# A minibinder for a tail protein from a viral metagenome

Target tail protein: MGKINVAHPDLVGGAVTALHSHAGGGGGLVSYYAESPGDDSSNSTSWQTKLSLLVEEAGDYLVQWTYELRGSSTTYHRRSRVVHASFGETELANAQMEPRDNAPVEWMACSGFRKVALAVNDTIRIDYCSENATGTAYIRYAAICIIKL

Starting binder: SKEEILKISMDFFEKRFKRREEYYKKKGFEYKFNITLEELEKEILKLINGELESPIITGEPVN

The two are predicted to dock like this:
């Protein structure tokens, strides 16, 4: 064995390196992990990829994610989503975050988990964008952990 | 084992919940998630045992 599963960075939008771990050995747990903890930003209204995790073994998985999202705008939403990409895309989660009245530019946490059937070469992806190009969306501390059931 | 899966899952969320709470505490905010770690553990166990529904987890600073 000796192979460490490594999620490759997404080159669109300046994605950051992720690290996989695979529990092996005769009946060990299969899991994959990726993270992109650094700050990234975009004023694009089209989805930008923060983190992408490659699935290397088919099965039913507990898919888990976390990230923090904020924006520069006191008016426009910042948006995020978690996607299961296979032949097509299925949104596992979608969030549109409006600025808070008392802390309009502060970081807000987004986390979740779902049971998802995954195939080899599927990806789990965290995307973000801004509602309007005059505002900037910021994302940090993105992480995905999937565990085969 | 289901126990191993649950442990890995809880370690993932607990570390991150604590980090967020500490960050905002330093900024003068109390930070609240819409779910406790105990409730989260129960929800994850439900999914491991075959249930399809999962909660949406959010957090926000409070004054």
């Amino acid at each position: 064995m000796g192979k460490i599963n490594v999620a490759h960075p997404d080159l669109v939008g300046g994605a950051v390196t992720a690290l996989h771990s695979h529990a092996g050995g005769g009946g060990g747990l299969v899991s994959y992990y990726a993270e992109s903890p650094g700050d990234d930003s975009s004023n694009s209204t089209s989805w930008q990829t923060k983190l992408s995790l490659l699935v290397e073994e088919a099965g039913d998985y507990l898919v888990q994610w976390t990230y923090e999202l904020r924006g520069s705008s006191t008016t426009y939403h910042r948006r995020s989503r978690v996607v299961h990409a296979s032949f097509g895309e299925t949104e596992l989660a979608n969030a549109q975050m409006e600025p808070r009245d008392n802390a309009p530019v502060e970081w807000m946490a987004c986390s979740g988990f779902r049971k998802v059937a995954l195939a080899v070469n599927d990806t789990i992806r965290i995307d973000y964008c801004s509602e309007n190009a005059t505002g900037t969306a910021y994302i940090r501390y993105a992480a995905i952990c999937i565990i085969k059931l | 084992s289901k126990e191993e899966i649950l442990k890995i899952s809880m370690d993932f969320f607990e570390k991150r919940f604590k980090r967020r709470e500490e960050y905002y505490k330093k900024k003068g905010f109390e930070y609240k998630f819409n779910i406790t770690l105990e409730e989260l553990e129960k929800e994850i166990l439900k999914l491991i045992n075959g249930e399809l529904e999962s909660p949406i987890i959010t957090g926000e600073p409070v004054n």

Every structure here was computed, and every binding outcome was inferred from those structures rather than measured.

## The two helices

The first candidate put valine in place of Ile44, which lay in the binder's second helix against the target's Phe113. It was predicted to preserve affinity, so the starting design remained the reference, the best design so far. Valine still reached Phe113, suggesting that a slightly shorter hydrophobic side chain sufficed.

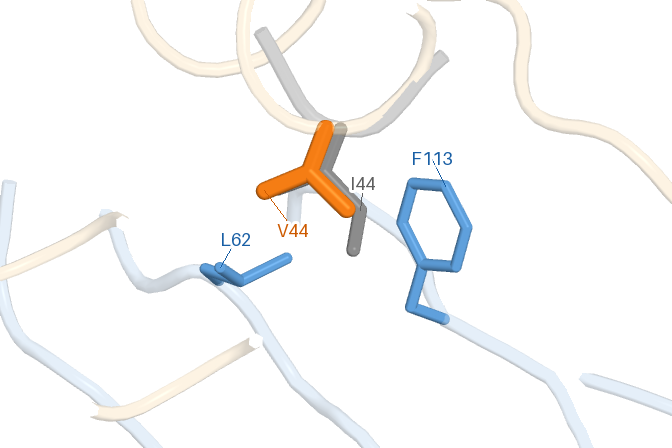
Valine in place of Ile44 near the target's Leu62 and Phe113, with the old side chain gray, the new one orange and target residues blue. These views use one predicted model apiece and draw its polar contacts as dashes; the text follows the consensus of the predictions, so the two can differ.

The next candidate had tyrosine in place of Ile8 and Ile48, histidine in place of Ser9 and lysine in place of Gly59. In the first helix, Ile8 had touched the target's Leu29 and Ile147, and Ser9 had hydrogen-bonded to its Gln64; the other two only grazed the target. The predicted interaction was greatly weakened. No reliable binding arrangement emerged. Added bulk may have crowded the interface, but no single replacement could be blamed.

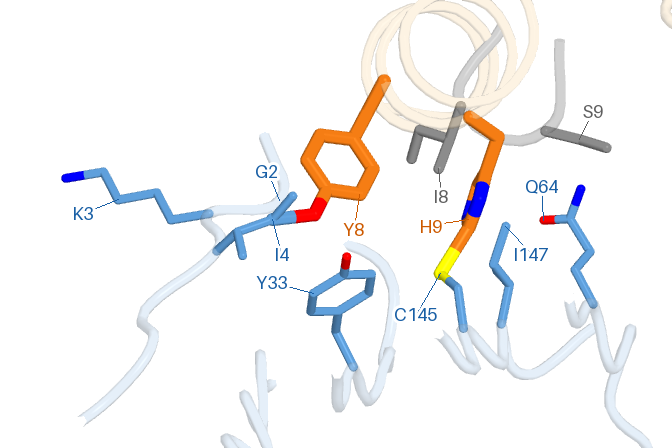
Tyrosine in place of Ile8 and histidine in place of Ser9, near the target's Tyr33, Gln64 and Ile147.

Methionine in place of Ile8 came with histidine in place of Phe12 and asparagine in place of Arg16 and Ser54. Phe12 had covered a broad target patch including Tyr33, Trp65 and Cys145. Arg16 had bonded to the target's Tyr33 and Glu35, and Ser54 to its Phe113 backbone. The model suggested that affinity stayed about where it was. His12 retained only the target's Cys145 and Asn16 lost the polar links, while Met8 added its Ser31 and Asn54 bonded to its Lys115 backbone. Gains may have offset losses.

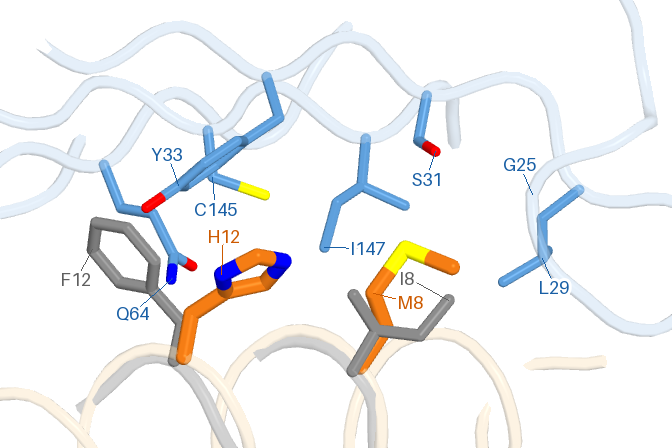
Histidine in place of Phe12 and methionine in place of Ile8, near the target's Leu29, Tyr33 and Cys145.

## The first helix and the first strand

Farther along the first helix, methionine was tried in place of Arg20, which had formed a salt bridge with the target's Glu68. This replacement was predicted to enhance affinity and became the reference. Met20 lay against the target's Glu68, Met108 and Ala109, while the binder's Arg19 took over the salt bridge. A flexible, nonpolar side chain probably suited this partly hydrophobic surface better than a charged one.

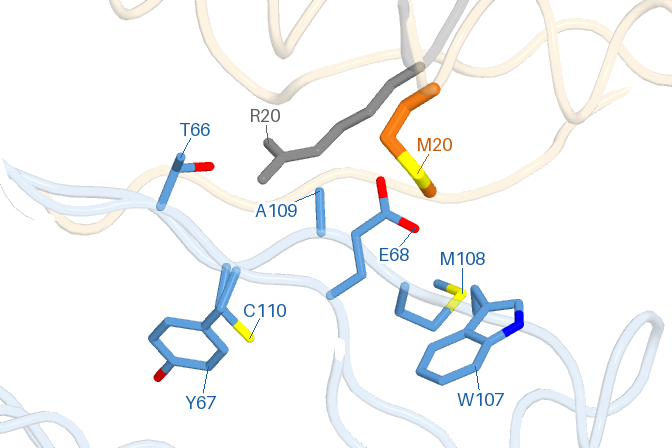
Methionine in place of Arg20, near the target's Glu68, Met108 and Ala109.

Another candidate combined tyrosine in place of Ser9, valine in place of Arg19, aspartate in place of Glu43 and phenylalanine in place of Leu52. Ser9 had bonded to the target's Gln64 and Arg19 to its Glu68; Leu52 had rested on its Phe113, which Glu43 only brushed. In the model, the interaction was severely weakened. The binder found no dependable placement. Crowding at position 9 or the removal of Arg19's charge might have contributed, though neither was tested alone.

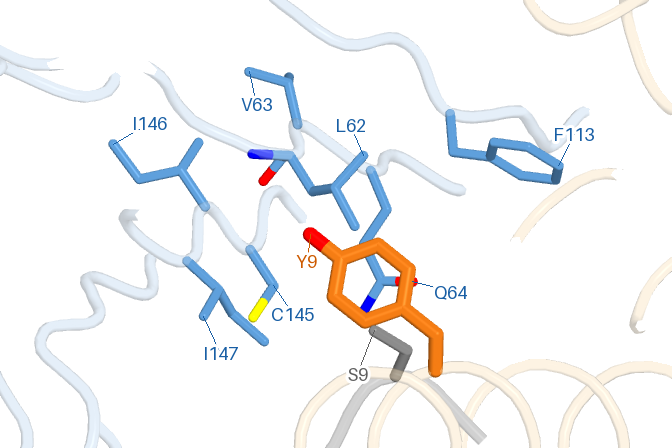
Tyrosine in place of Ser9, near the target's Gln64, Phe113 and Ile147.

In the binder's first strand, phenylalanine went in place of Tyr31, which had touched the target's Met108 and Ala109 and hydrogen-bonded to the Ala109 backbone. Modelled affinity remained about the same. Without the hydroxyl that bond disappeared, but the ring stayed on Ala109. The binder's Gly59 gained a backbone bond to the same residue, perhaps compensating.

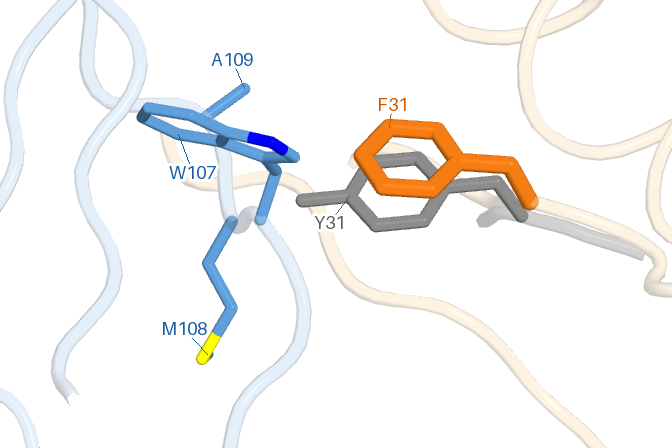
Phenylalanine in place of Tyr31, near the target's Trp107, Met108 and Ala109.

Serine in place of Phe13 was joined by histidine in place of Arg16, arginine in place of Lys27 and lysine in place of Ile57. Phe13 and Ile57 had both contacted the target's Ser111 and Phe113, Arg16 had bonded to its Tyr33, and Lys27 had paired with its Glu106. The candidate was predicted to be roughly affinity-preserving. Ser13 bonded to the target's Gln64, His16 touched its Thr66 and Ala109, Arg27 kept the salt bridge, and Lys57 made little contact. The binder shifted, and a new backbone bond from its Ile56 to the target's Phe113 may have offset the lost packing.

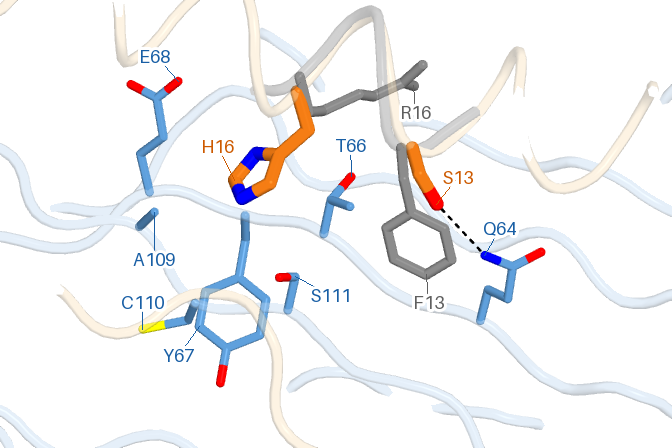
Histidine in place of Arg16 and serine in place of Phe13, near the target's Gln64, Thr66 and Ser111.

Near the binder's amino terminus, serine was put in place of Ile5, which had nestled against the target's Leu29, Ile147 and Leu149. The computed interaction was essentially preserved. Serine scarcely reached that patch, so hydrophobic packing at this position appeared dispensable.

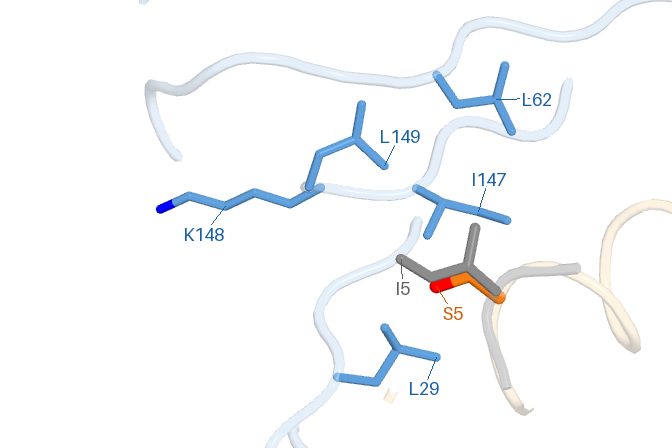
Serine in place of Ile5, near the target's Leu29, Ile147 and Leu149.

Lysine was then tried in place of Glu30, a first-strand residue with no lasting target contact. The model suggested higher affinity than before, and this became the reference. Lys30 made no lasting contact either, and the binder's Ile57 lost its backbone bond to the target's Ser111. The contacts did not explain the gain, though the charge reversal might have acted at a distance.

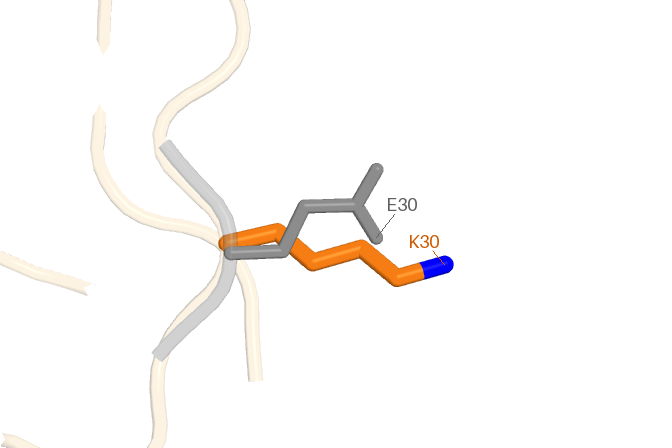
Lysine in place of Glu30, with no target residue close enough to be drawn.

The following candidate carried tyrosine in place of Ile8, tryptophan in place of Phe12, arginine in place of Lys27 and aspartate in place of Glu43. Ile8 had touched the target's Ile147, Phe12 its Tyr33 patch and Lys27 its Glu106, while Glu43 had skimmed its Phe113. The combination was predicted to lower affinity sharply. Tyr8 gained contacts and Trp12 kept its predecessor's, but Arg27 lost the salt bridge and the binder's Phe13 lost the target's Ser111 and Gly112. The larger rings may have disturbed how the helix sat, though their effect was not isolated.

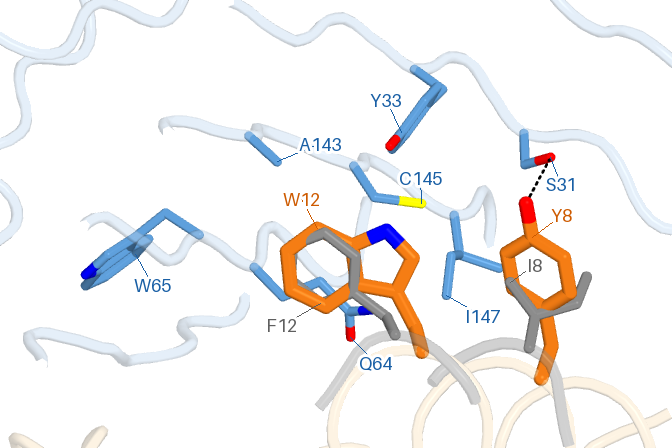
Tryptophan in place of Phe12 and tyrosine in place of Ile8, near the target's Ser31, Tyr33 and Cys145.

Glutamate went in place of Arg16, which had bonded to the target's Tyr33 and leaned on its Thr66. The modelled interaction held roughly steady. Glu16 lost the hydrogen bond and approached the target's like-charged Glu68, yet still touched Thr66 and added Ala109. This position apparently did not need a positive charge.

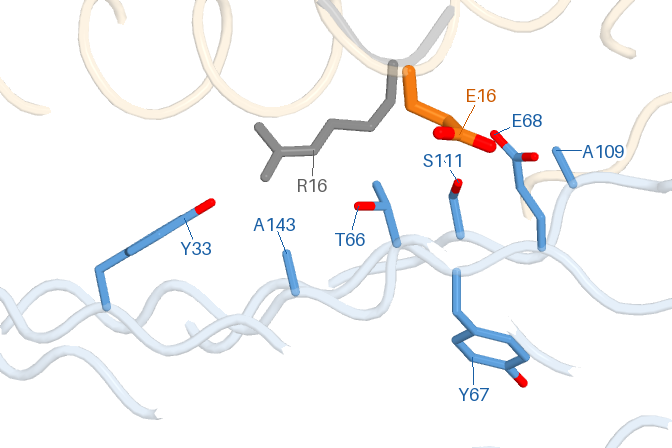
Glutamate in place of Arg16, near the target's Tyr33, Thr66 and Glu68.

## The target's Phe113 strand and Tyr33 patch

One candidate brought phenylalanine in place of Leu47 and Pro55, aspartate in place of Glu53 and glutamate in place of Ser54. Leu47, Ser54 and Pro55, in the binder's second helix and second strand, had all contacted the target's Phe113; Glu53, in a loop, had no steady partner. Predicted affinity rose, making this the reference. Phe47 added the target's Leu62 and Leu149, Glu54 formed a salt bridge with its Arg114, and Asp53 and Phe55 made backbone bonds to its Lys115 and Phe113, respectively. Proline lacks a backbone amide hydrogen, so removing it plausibly helped the strands pair, but the credit belonged to the group.

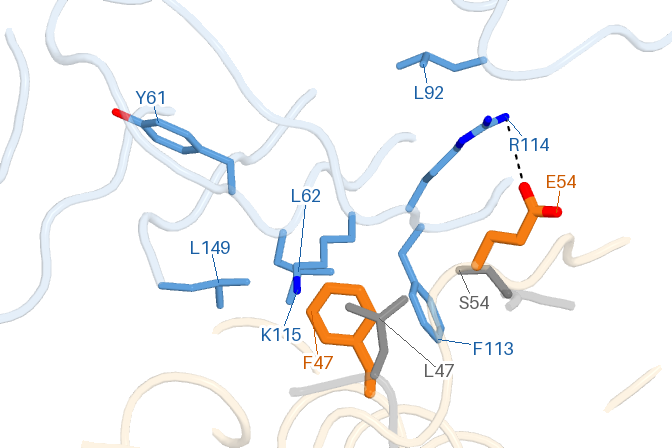
Phenylalanine in place of Leu47 and glutamate in place of Ser54, near the target's Leu62, Phe113 and Arg114.

Next came isoleucine in place of Phe12, serine in place of Arg16, methionine in place of Tyr23 and leucine in place of Phe47. Phe12 and Arg16 had contacted the target's Tyr33, Tyr23 its Glu106 and Trp107, and Phe47 the surface around its Phe113. The candidate was predicted to preserve affinity. Ile12 kept much of its patch, Ser16 bonded to the target's Thr66, Met23 retained Trp107, and Leu47 gave up only Leu149. Enough packing seemed to survive without these rings.

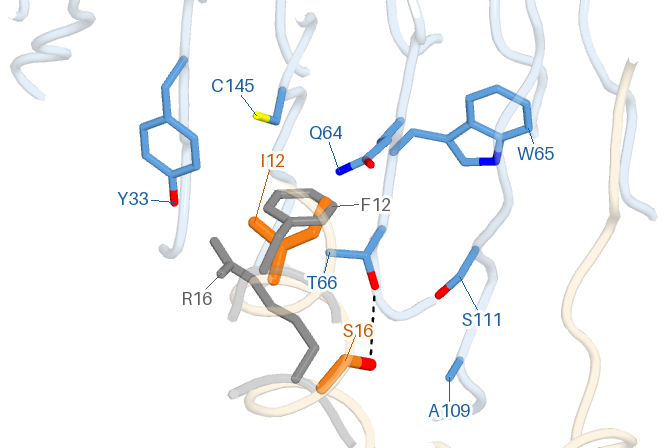
Isoleucine in place of Phe12 and serine in place of Arg16, near the target's Tyr33, Trp65 and Thr66.

Tryptophan alone was tried in place of Phe47, which had touched the target's Leu62, Phe113, Arg114, Lys115 and Leu149. The predicted interaction was much weakened. Trp47 lost Lys115 and Leu149 and instead reached the target's Val63 and Gln64. Its double ring was probably too large to sit as phenylalanine had.

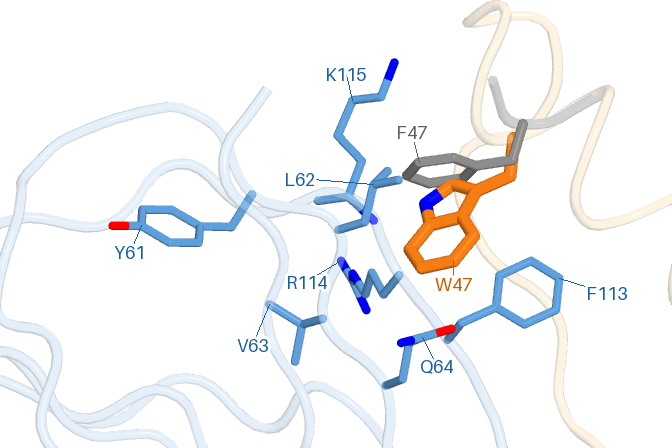
Tryptophan in place of Phe47, near the target's Leu62, Gln64 and Phe113.

Proline in place of Glu4 accompanied isoleucine in place of Phe12 and leucine in place of Phe33 and Phe47. Glu4 had grazed the target's Leu29, and the three rings had rested on sites including its Tyr33, Ala109 and Phe113, respectively. The model left affinity about where it was. Pro4 remained peripheral, Ile12 kept only the target's Tyr33 and Thr66, Leu33 lost steady contact, and Leu47 retained most partners. New contacts from the binder's Arg16 to the target's Tyr141 may have compensated.

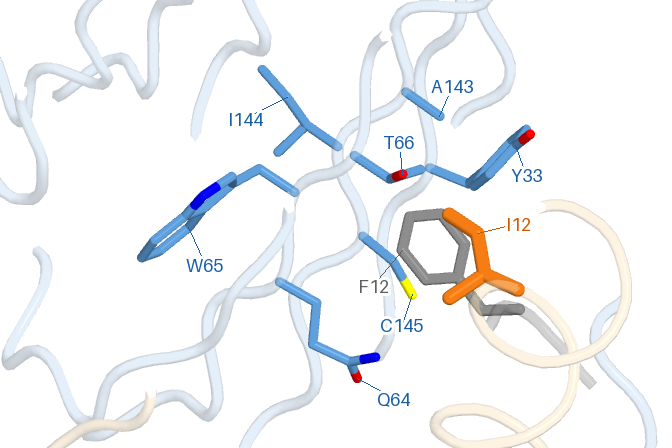
Isoleucine in place of Phe12, near the target's Tyr33, Thr66 and Cys145.

Methionine was put in place of Phe47, whose ring had spanned the target's Leu62, Phe113 and Leu149. This replacement was predicted to be affinity-preserving. Met47 kept every partner except Leu149, suggesting that the site did not require an aromatic side chain.

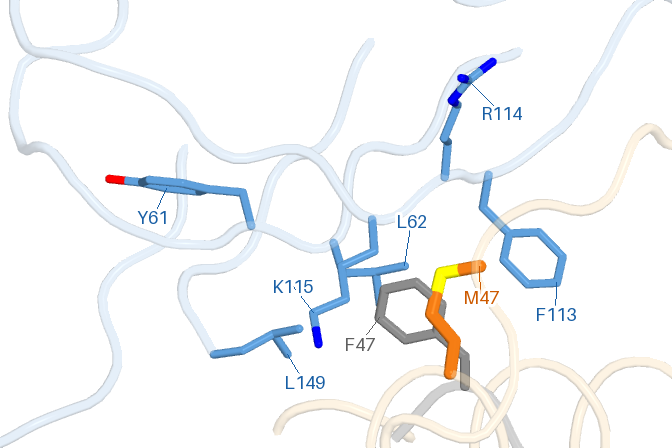
Methionine in place of Phe47, near the target's Leu62, Phe113 and Leu149.

In the second strand, leucine went in place of Phe55, which had met the target's Phe113 through both side chain and backbone. The computed interaction was preserved. Leu55 maintained both kinds of contact, consistent with strand pairing mattering more than the ring.

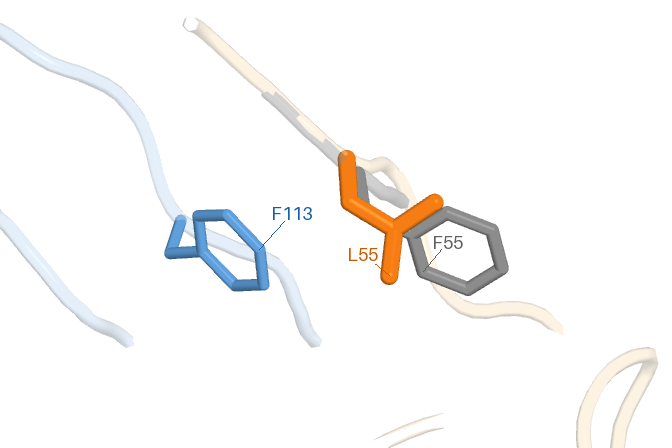
Leucine in place of Phe55, beside the target's Phe113.

Alanine in place of Phe47 removed the ring that had lain among the target's Leu62, Phe113 and their neighbours. The model suggested little change in affinity. Ala47 touched only Phe113, on which the binder's Leu40 and Glu43 now also rested. The ring was therefore unlikely to have been the main source of the earlier group's predicted gain.

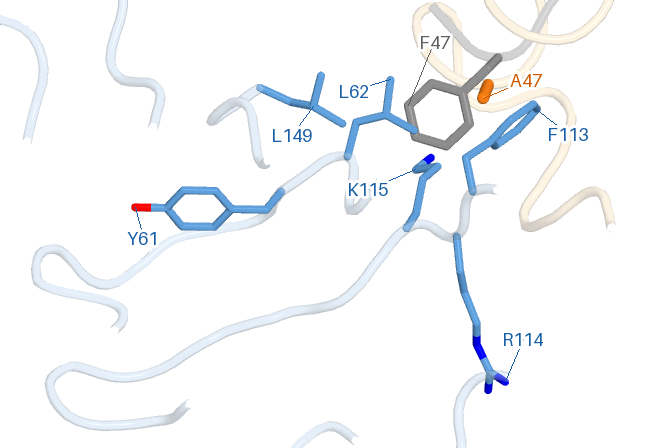
Alanine in place of Phe47, near the target's Leu62, Phe113 and Lys115.

A further candidate had asparagine in place of Ser9, tryptophan in place of Phe12, phenylalanine in place of Leu52 and leucine in place of Phe55. Ser9 had bonded to the target's Gln64, Phe12 had covered its Tyr33 patch, and the other two had touched its Phe113. The combination was predicted to lower affinity greatly. Each new residue kept its predecessor's partners, but the binder's Ile5, Phe13 and Tyr23 lost contacts. Leu55 had been tolerated alone, so added bulk at the other positions was a plausible, unproven cause.

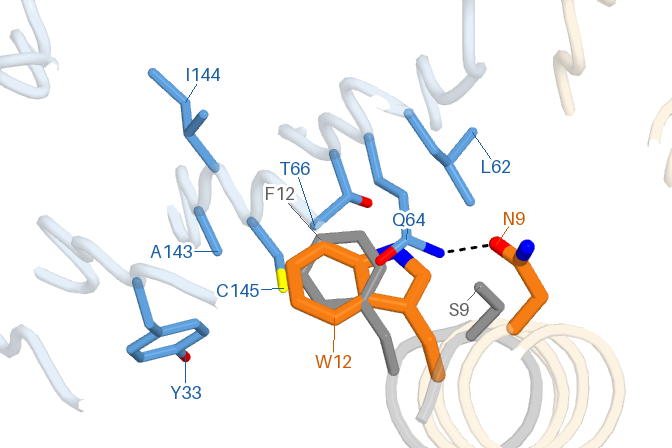
Tryptophan in place of Phe12 and asparagine in place of Ser9, near the target's Tyr33, Gln64 and Cys145.

## The whole interface

The best design carried Met20, Lys30, Phe47, Asp53, Glu54 and Phe55. It was predicted to bind far better than the starting design, with a confidently modelled interface.

Final binder: SKEEILKISMDFFEKRFKRMEEYYKKKGFKYKFNITLEELEKEILKFINGELDEFIITGEPVN

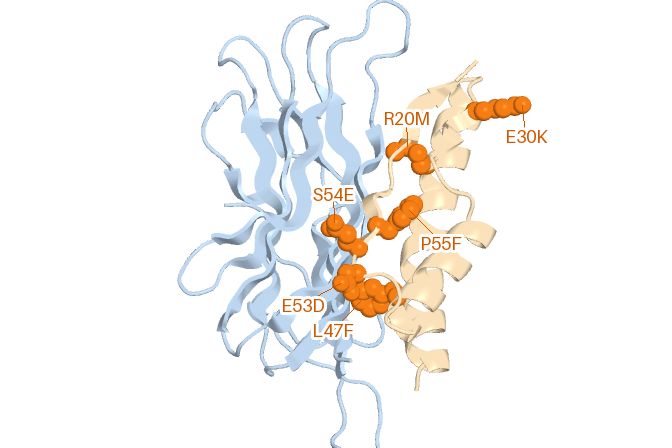
The final complex, with the target pale blue, the binder pale orange and side chains that differ from the start as orange spheres.

The predictions favored a binder whose second strand paired with the target's Ser111 to Lys115 stretch, with hydrophobic side chains around the target's Phe113. Phenylalanine or leucine served at binder position 55, alongside Asp53 and a Glu54 facing the target's Arg114. Along the first helix, they favored methionine over arginine at position 20, against the target's Glu68 and Ala109. Lysine was preferred to glutamate at position 30, for reasons that remained unclear.

The binder's Phe12 and Phe13 supplied broad packing, although smaller residues were tolerated in combinations, and positions 5 and 16 were permissive. The clearest thing to avoid was tryptophan at position 47, where alanine, leucine, methionine and phenylalanine all fitted. Tyrosine at 8, larger residues in place of Ser9, tryptophan at 12, aspartate at 43 and phenylalanine at 52 appeared only in combinations predicted to bind far worse, so each remained a suspect. Overall, the predictions favored backbone pairing and moderately sized hydrophobic side chains over the bulkiest rings.